The target is a DUF1878 domain-containing protein from Bacillaceae, a family of bacteria. DUF marks a domain of unknown function. The binder is a nanobody of 116 residues, and both chains are numbered sequentially from their first residue.

Target sequence: MVDLVKEVKLLKYQNKLLQTMVNGDDFLFFMFTLNHDLDETQVNSILKILNVFAYRLKENSDEKFEDFSKQNISDRDMLNELGIDVDHLYKNELPNIKEFESYIRILCSQDFEIKYLLLSLTKQEIHSEVCNYLLGQLN

The site combines helices and loops. One side is acidic, with target residues D77, E81, D85 and D87 around N80, L82, G83 and I84. Another runs from S102 through R105 and I106 to C108 and S109, and D39, T41 and Q42 lie at a further edge.

Starting nanobody: QVQLQESGGGLVQAGGSLRLSCVASGRDFSKDAMVWFRQAPGKERKFVAAIYGDYTKYAESVKGRFTISRDNAKNTVHLQMNSLKPEDTAVYYCHSRDNSTGEIYWGKGTQVTVSS

This is the structural model for those sequences.
């Protein structure tokens, strides 16, 4: 019978060894996720929300945005199941930082500042335009 | 065993008030968001309100009429619903996610019916 406590300890040690073998400066968002114990669902959901924000930021016509929303029904359903206000998320309006923060707080109970999440994404070149737009709203 | 149990639903006239409660058991949800959803017949489940720490969020359709609150000592979240409208008629569900395991919990729901 597998001893789950012993296996988890071994995996944690092996993960720590692997982390020392990578240049974390190139992967600041991935290091952020590791440092805050974000799980795959949390990470995927954050990225999905930012993708929707990217479409909202690009001034698409309402028709094109509706087509985008229809093509993303599975993402919409997944986010709805996680407690996200998907009717608000999929409105063709400019994104804002208070909206983003509300989604993060529903998805994550980890104690981190939203500013550093966005900075880590930007520095890893993940949705940089959207993340910089949101960062500009913090002040 | 983790459970969310809603109560406080019923039949009410338009303009009236109801107070829903969701009692959580089997786990301390004080550090997680607690969310109310509602589902009208034949429709998808829609976000109503959320509470996380000291912050609250409301769907636009209920802002100013509904108030979410929580009592962490009793592991309970409440939804005060004022100025009720027929379009508020739905089954109301309590929702939370256990961030340590990834498990998603839904209550069984409580019916709210608002007559015109």
């Amino acid at each position: 019978m597998v001893d789950l406590v012993k296996e988890v300890k071994l995996l944690k040690y092996q993960n720590k060894l692997l982390q020392t073998m990578v240049n974390g400066d190139d992967f600041l968002f991935f290091m952020f996720t590791l440092n805050h114990d974000l799980d795959e669902t949390q990470v995927n959901s954050i990225l999905k929300i930012l993708n929707v924000f990217a479409y909202r930021l690009k001034e698409n016509s309402d028709e094109k945005f509706e087509d985008f929303s229809k093509q993303n029904i599975s993402d919409r359903d997944m986010l709805n199941e996680l407690g996200i206000d998907v009717d608000h998320l999929y409105k063709n309006e400019l994104p804002n930082i208070k909206e983003f923060e509300s989604y993060i707080r529903i998805l994550c109970s980890q104690d981190f500042e939203i500013k550093y999440l966005l900075l880590s994404l930007t520095k890893q070149e993940i949705h940089s335009e959207v993340c910089n737009y949101l960062l500009g709203q913090l002040n | 065993q983790v459970q969310l149990q809603e109560s406080g639903g019923g039949l009410v006239q338009a303009g009236g008030s109801l107070r829903l409660s969701c009692v959580a058991s089997g786990r301390d949800f004080s550090k997680d968001a607690m969310v109310w959803f509602r589902q009208a017949p034949g429709k998808e489940r829609k976000f109503v309100a959320a509470i996380y720490g000291d912050y609250t969020k409301y769907a636009e359709s209920v802002k100013g009429r509904f108030t979410i609150s929580r009592d962490n000592a009793k592991n309970t979240v409440h939804l005060q619903m004022n100025s009720l409208k027929p379009e508020d008629t739905a089954v109301y569900y309590c929702h939370s996610r256990d961030n340590s395991t990834g498990e998603i919990y839904w209550g069984k729901g409580t019916q709210v019916t608002v007559s015109s």

In the starting design, framework residue K46 forms a salt bridge with target D87, and W106 hydrogen-bonds to target E81. In CDR3, H95 reaches the backbone of E81 and R97 pairs with D39. In CDR2, Y52 lies against S102 and R105.

The structures and the outcomes here all come from a structure prediction model; no assay has measured any of this binding. Each trial mutates the current lead, and its mutations are carried forward only if the prediction improves.

## Trial 1: A59H

A59 is in CDR2, at the acidic side of the site. Its small methyl side chain only grazes target D85. The mutation puts a histidine there.

A59H is predicted to bind better, by a plain margin, and becomes the current lead. H59 now hydrogen-bonds to target D87 and packs against it. The likely reason is polarity: an imidazole ring can hydrogen-bond to an acid, and alanine's side chain cannot.

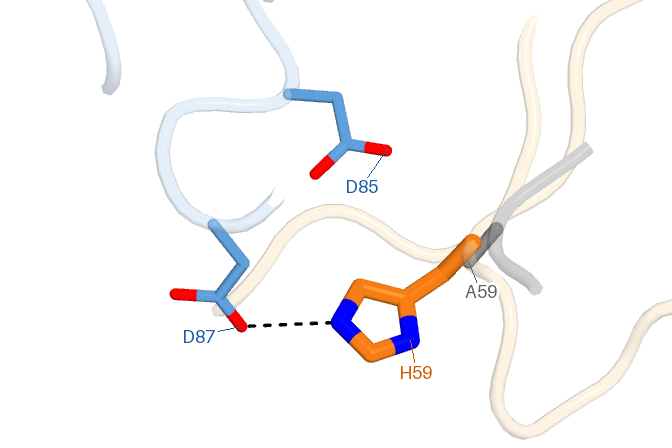
Close-up of A59H, with the old side chain in gray, the new one in orange and target residues D85 and D87 in blue. Each close-up shows one of several predicted models, with close polar atoms joined by dashes; the description keeps to bonds found in a majority of the models.

## Trial 2: Y52F + N99T

Y52 in CDR2 packs against target S102, R105 and I106. N99 in CDR3 packs on C108 and S109 and hydrogen-bonds to S109. Y52F removes only a hydroxyl, while N99T swaps an amide for a smaller, branched hydroxyl side chain.

The pair is expected to be a much weaker binder, so the lead is unchanged. The model gives neither new residue a dependable placement. Losing the asparagine's amide may matter, but the trial cannot separate the two mutations.

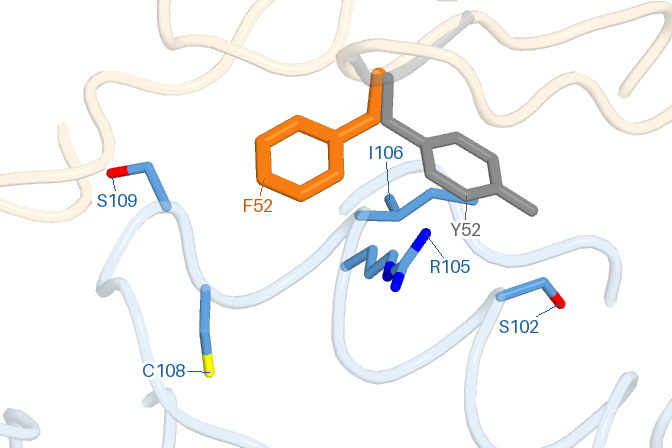
Close-up of Y52F, laid onto the earlier design's pose, with target residues S102, R105, I106, C108 and S109.

## Trial 3: D32N

D32 sits in CDR1 and has only a marginal contact with target S109. D32N keeps the size nearly the same and removes the negative charge.

The mutation is predicted to be tolerated, with binding about the same, and it is not carried forward. N32 still just reaches S109. Elsewhere, binder K57 gains a salt bridge with target D85, while Y52 loses its packing on S102 and I106. These changes may offset each other.

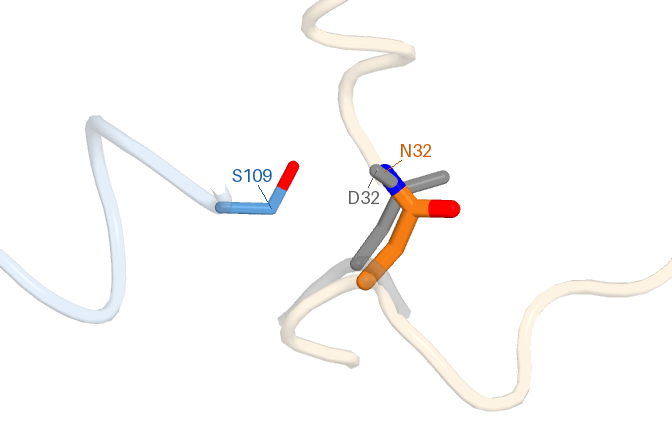
Close-up of D32N beside target residue S109.

## Trial 4: V35L + A50V

Both residues are small and nonpolar. V35 in CDR1 packs on target G83, and A50 in CDR2 packs on target I106. Each mutation keeps the greasy character and adds bulk.

Together they are predicted to be severely damaging, and the lead stays as it was. Neither L35 nor V50 has a trustworthy position in the model. Extra size in a close-packed area is a plausible cause, though either mutation could be responsible.

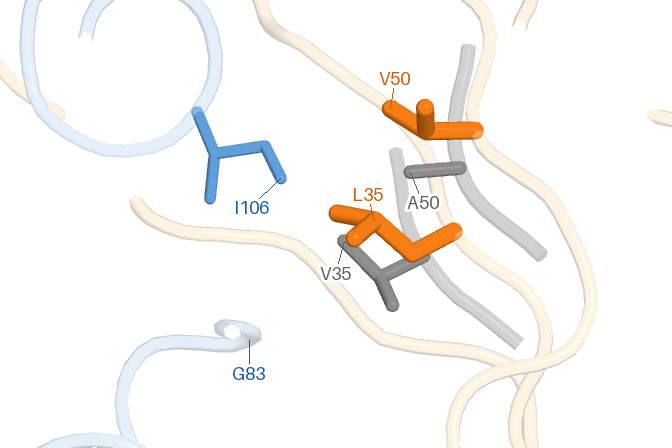
Close-up of V35L and A50V, with target residues G83 and I106.

## Trial 5: N99F

This trial changes N99 alone. In the lead, its side chain region meets target C108 and S109, with a hydrogen bond to S109. N99F brings in a large aromatic ring.

The result is expected to hurt binding badly, and N99 is kept. The model cannot place F99 reliably. A phenylalanine side chain is bulky and cannot hydrogen-bond as an amide does, which probably counts against it beside a serine.

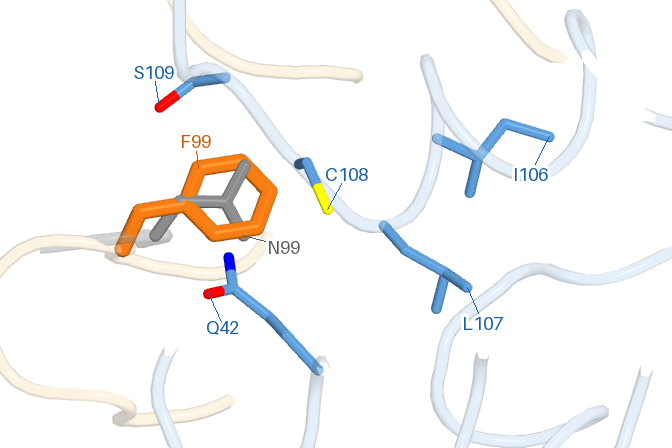
Close-up of N99F, with target residues Q42, I106, L107, C108 and S109.

## Trial 6: D32E + R97G

D32 again has its slight contact with target S109. R97 in CDR3 does more: it forms a salt bridge with target D39 and packs on T41. D32E lengthens an acidic side chain, and R97G removes a long, positively charged one.

This combination is predicted to bind far worse and is dropped. Neither replacement settles into a believable position. Glycine cannot supply the charge that met D39, a likely contributor, but D32E's share is unknown.

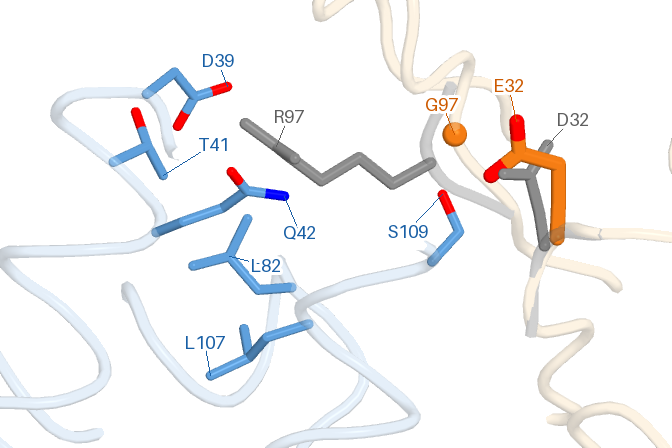
Close-up of R97G and D32E, laid onto the earlier design's pose, with target residues D39, T41, Q42, L82, L107 and S109.

## Trial 7: Y52Q + I104V

Y52 packs on target S102, R105 and I106, and I104 in CDR3 packs on target L82. Y52Q replaces an aromatic ring with a flexible amide. I104V trims a greasy side chain slightly.

A much weaker binder is expected, and the lead does not change. Both new residues lack a reliable modelled position. The lost ring is the larger chemical change, yet the trial does not show which mutation does the harm.

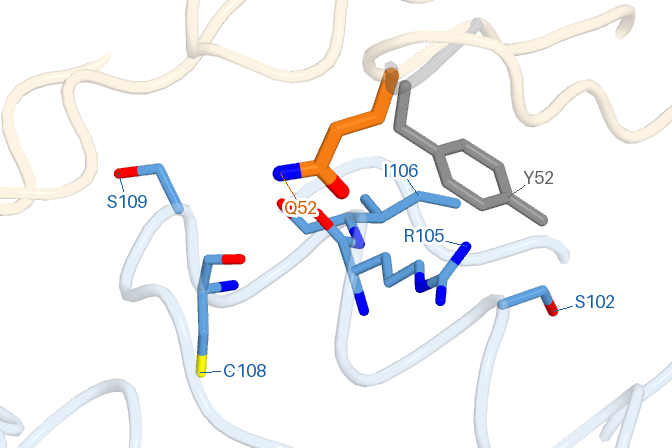
Close-up of Y52Q, laid onto the earlier design's pose, with target residues S102, R105, I106, C108 and S109.

## Trial 8: Y58M + N99G

Y58 in CDR2 only brushes target D85, whereas N99 packs on C108 and S109 and hydrogen-bonds to S109. Y58M exchanges a ring for a flexible nonpolar chain, and N99G removes the side chain altogether.

The double mutant is predicted to bind worse, by a plain rather than a large margin, and is not kept. M58 has no lasting contact with the target. G99 has only light contacts with Q42, S109 and Q110, and V35 loses its packing on G83. R97 gains a hydrogen bond to the backbone of target L107, evidently not enough to compensate. Losing the N99 side chain probably contributes.

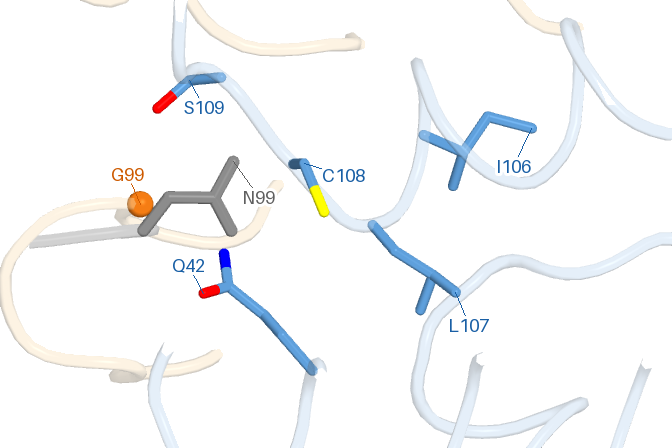
Close-up of N99G, with target residues Q42, I106, L107, C108 and S109.

## Trial 9: R97H

R97 is mutated on its own here. Its salt bridge with target D39 and its packing on T41 are both at stake. Histidine is shorter and often uncharged near neutral pH.

R97H is predicted to be highly damaging, and the arginine stays. H97 has no dependable place in the model. Arginine's reach and steady positive charge probably suit the aspartate better.

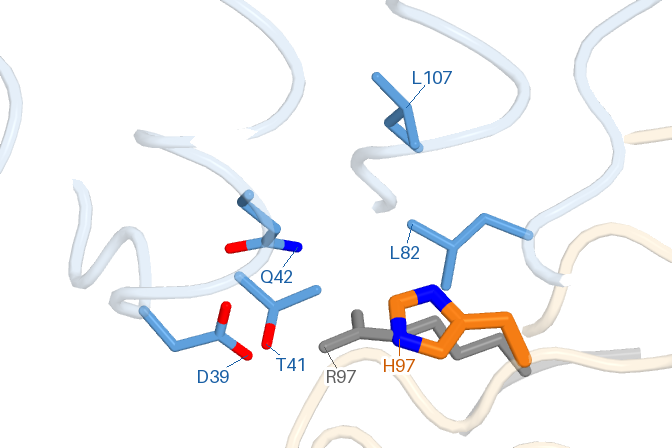
Close-up of R97H, with target residues D39, T41, Q42, L82 and L107.

## Trial 10: Y55L

Y55 is in CDR2 and has no lasting contact with the target in the current lead. Y55L replaces its aromatic ring with a smaller, branched nonpolar side chain.

Even so, the mutation is expected to hurt a great deal, and it is rejected. The model finds no credible position for L55. The lead's contacts do not explain so large an effect.

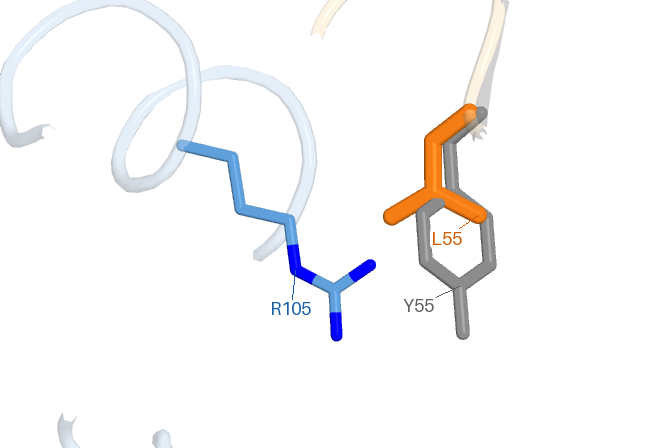
Close-up of Y55L, laid onto the earlier design's pose, with target residue R105.

## Trial 11: Y52I + Y58W

Y52 has its packing on target S102, R105 and I106, while Y58 merely skims D85. Y52I trades a ring for a branched nonpolar side chain, and Y58W installs a larger ring.

Binding is predicted to be far worse, leaving the lead in place. Neither I52 nor W58 is placed with any certainty. Isoleucine lacks the aromatic surface of tyrosine, a possible cause, but W58 may be at fault too.

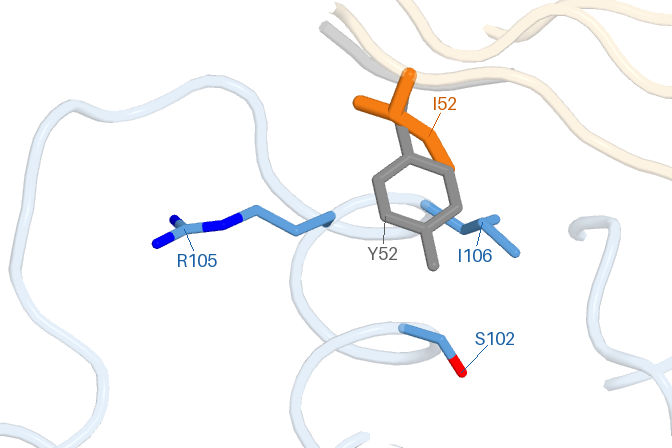
Close-up of Y52I, with target residues S102, R105 and I106.

## Trial 12: I104H

I104, near the end of CDR3, packs on target L82. I104H puts a polar ring where a purely nonpolar side chain was.

The mutation is predicted to be strongly damaging, so isoleucine remains. H104 cannot be positioned reliably. A polar side chain is probably a poor partner for leucine.

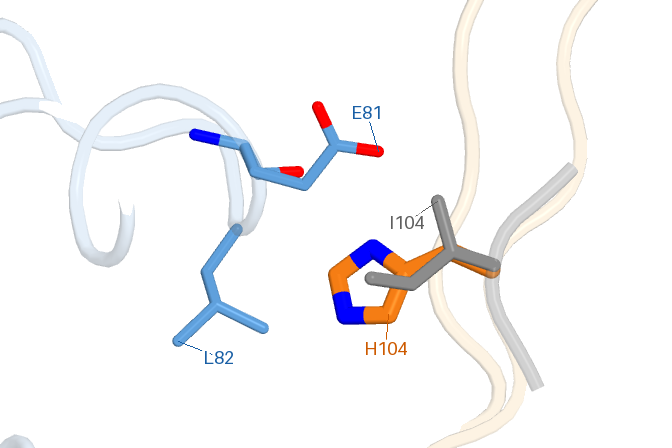
Close-up of I104H, laid onto the earlier design's pose, with target residues E81 and L82.

## Trial 13: D54T + N99A

D54 in CDR2 has no lasting target contact, while N99 has its packing on C108 and S109 and its hydrogen bond to S109. D54T removes a negative charge, and N99A cuts the amide back to a methyl group.

The pair is expected to be a far weaker binder and goes no further. T54 and A99 both lack a dependable placement. An alanine side chain cannot hydrogen-bond to S109, which may be part of the cause; the effect of D54T is not isolated.

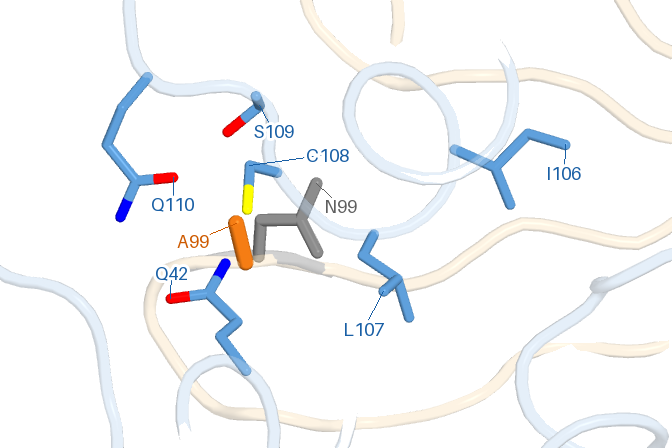
Close-up of N99A, with target residues Q42, I106, L107, C108, S109 and Q110.

## Trial 14: I104G

I104 and its packing on target L82 are tested again. I104G removes the side chain entirely.

Binding is predicted to suffer heavily, and the lead keeps I104. The model offers no sound position for G104. Glycine has no nonpolar side chain to set against the leucine, the simplest likely reason.

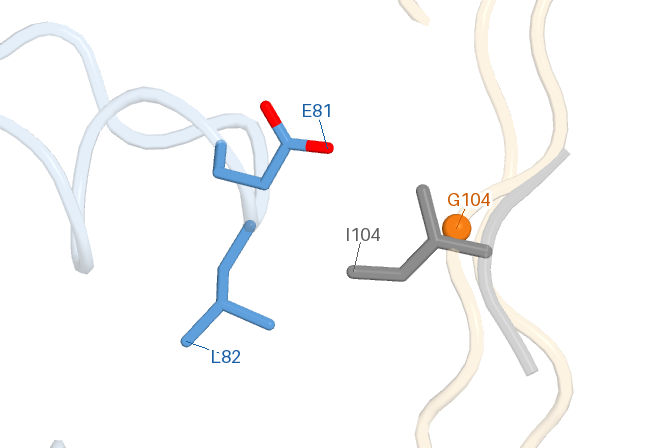
Close-up of I104G, laid onto the earlier design's pose, with target residues E81 and L82.

## Trial 15: D32G + K57Q

D32 grazes target S109. K57 in CDR2 packs on target D85 and hydrogen-bonds to H88. D32G removes a charged side chain, and K57Q replaces a positive charge with a neutral amide.

The pair is predicted to be advantageous by a large margin, and both mutations join A59H in the current lead. G32 has no lasting contact, but Q57 now packs on and hydrogen-bonds to target S102. Elsewhere, F47 packs on G83, E60 forms a salt bridge with K91, and I104 packs on E81, while Y52 loses S102 and I106. The amide's fit with a polar serine may help, though the gain belongs to the pair.

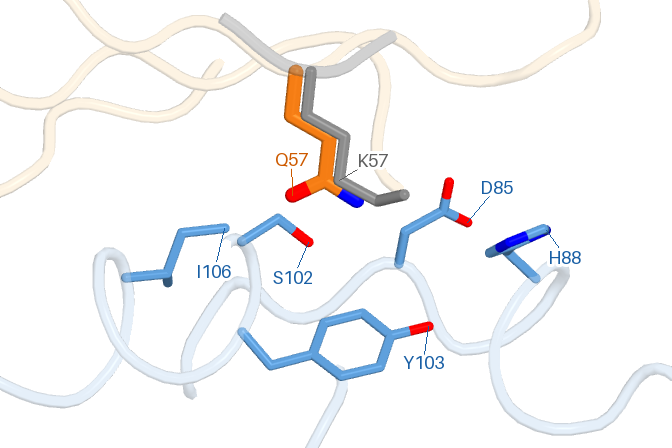
Close-up of K57Q, with target residues D85, H88, S102, Y103 and I106.

## Trial 16: Y55G

In this newer lead, Y55 does touch the target, packing on R105. Y55G removes the whole side chain.

The mutation is expected to help, by a plain margin, and is carried forward. G55 makes no lasting contact, but Y52 recovers its packing on target S102 and I106. Less bulk at 55 may leave Y52 freer to settle there. This does not explain why Y55L did so badly in the earlier lead.

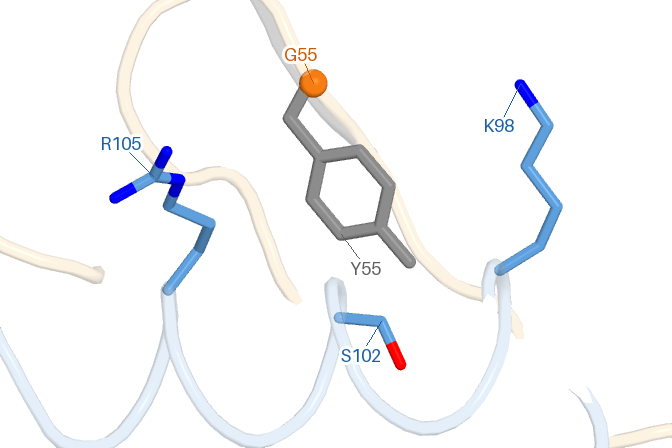
Close-up of Y55G, with target residues K98, S102 and R105.

## The best design and what the target wants

The best design overall carries A59H, D32G, K57Q and Y55G, and is predicted to bind far better than the starting nanobody.

Final nanobody: QVQLQESGGGLVQAGGSLRLSCVASGRDFSKGAMVWFRQAPGKERKFVAAIYGDGTQYHESVKGRFTISRDNAKNTVHLQMNSLKPEDTAVYYCHSRDNSTGEIYWGKGTQVTVSS

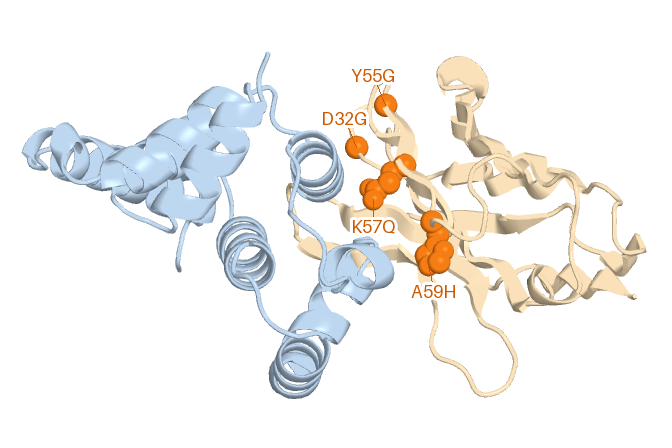
The whole final complex, with the target in pale blue, the binder in pale orange and the side chains that differ from the start as orange spheres.

The predictions favor a binder that answers the target's acids with positive or hydrogen-bonding side chains. R97 meets D39, and R97H alone is heavily penalized, so a long, charged side chain looks important there. H59 suits D87, which K46 also engages. H95 and W106 both hydrogen-bond at E81, but neither was varied.

Position 99 favors asparagine beside S109: phenylalanine fails alone, and threonine, glycine and alanine all fail in pairs. Position 104 favors a sizeable nonpolar side chain near E81 and L82, since histidine and glycine each fail alone. Tyrosine at 52 seems well matched to S102, R105 and I106, but every replacement there was paired with another mutation, so that lesson is tentative. Glutamine at 57 looks useful against S102, though its gain came together with D32G.

The predictions advise against adding bulk at 35 and 50 together, and against leucine at 55, where glycine is favored in the later lead. Weak contact does not make a position safe to change, as Y55L shows.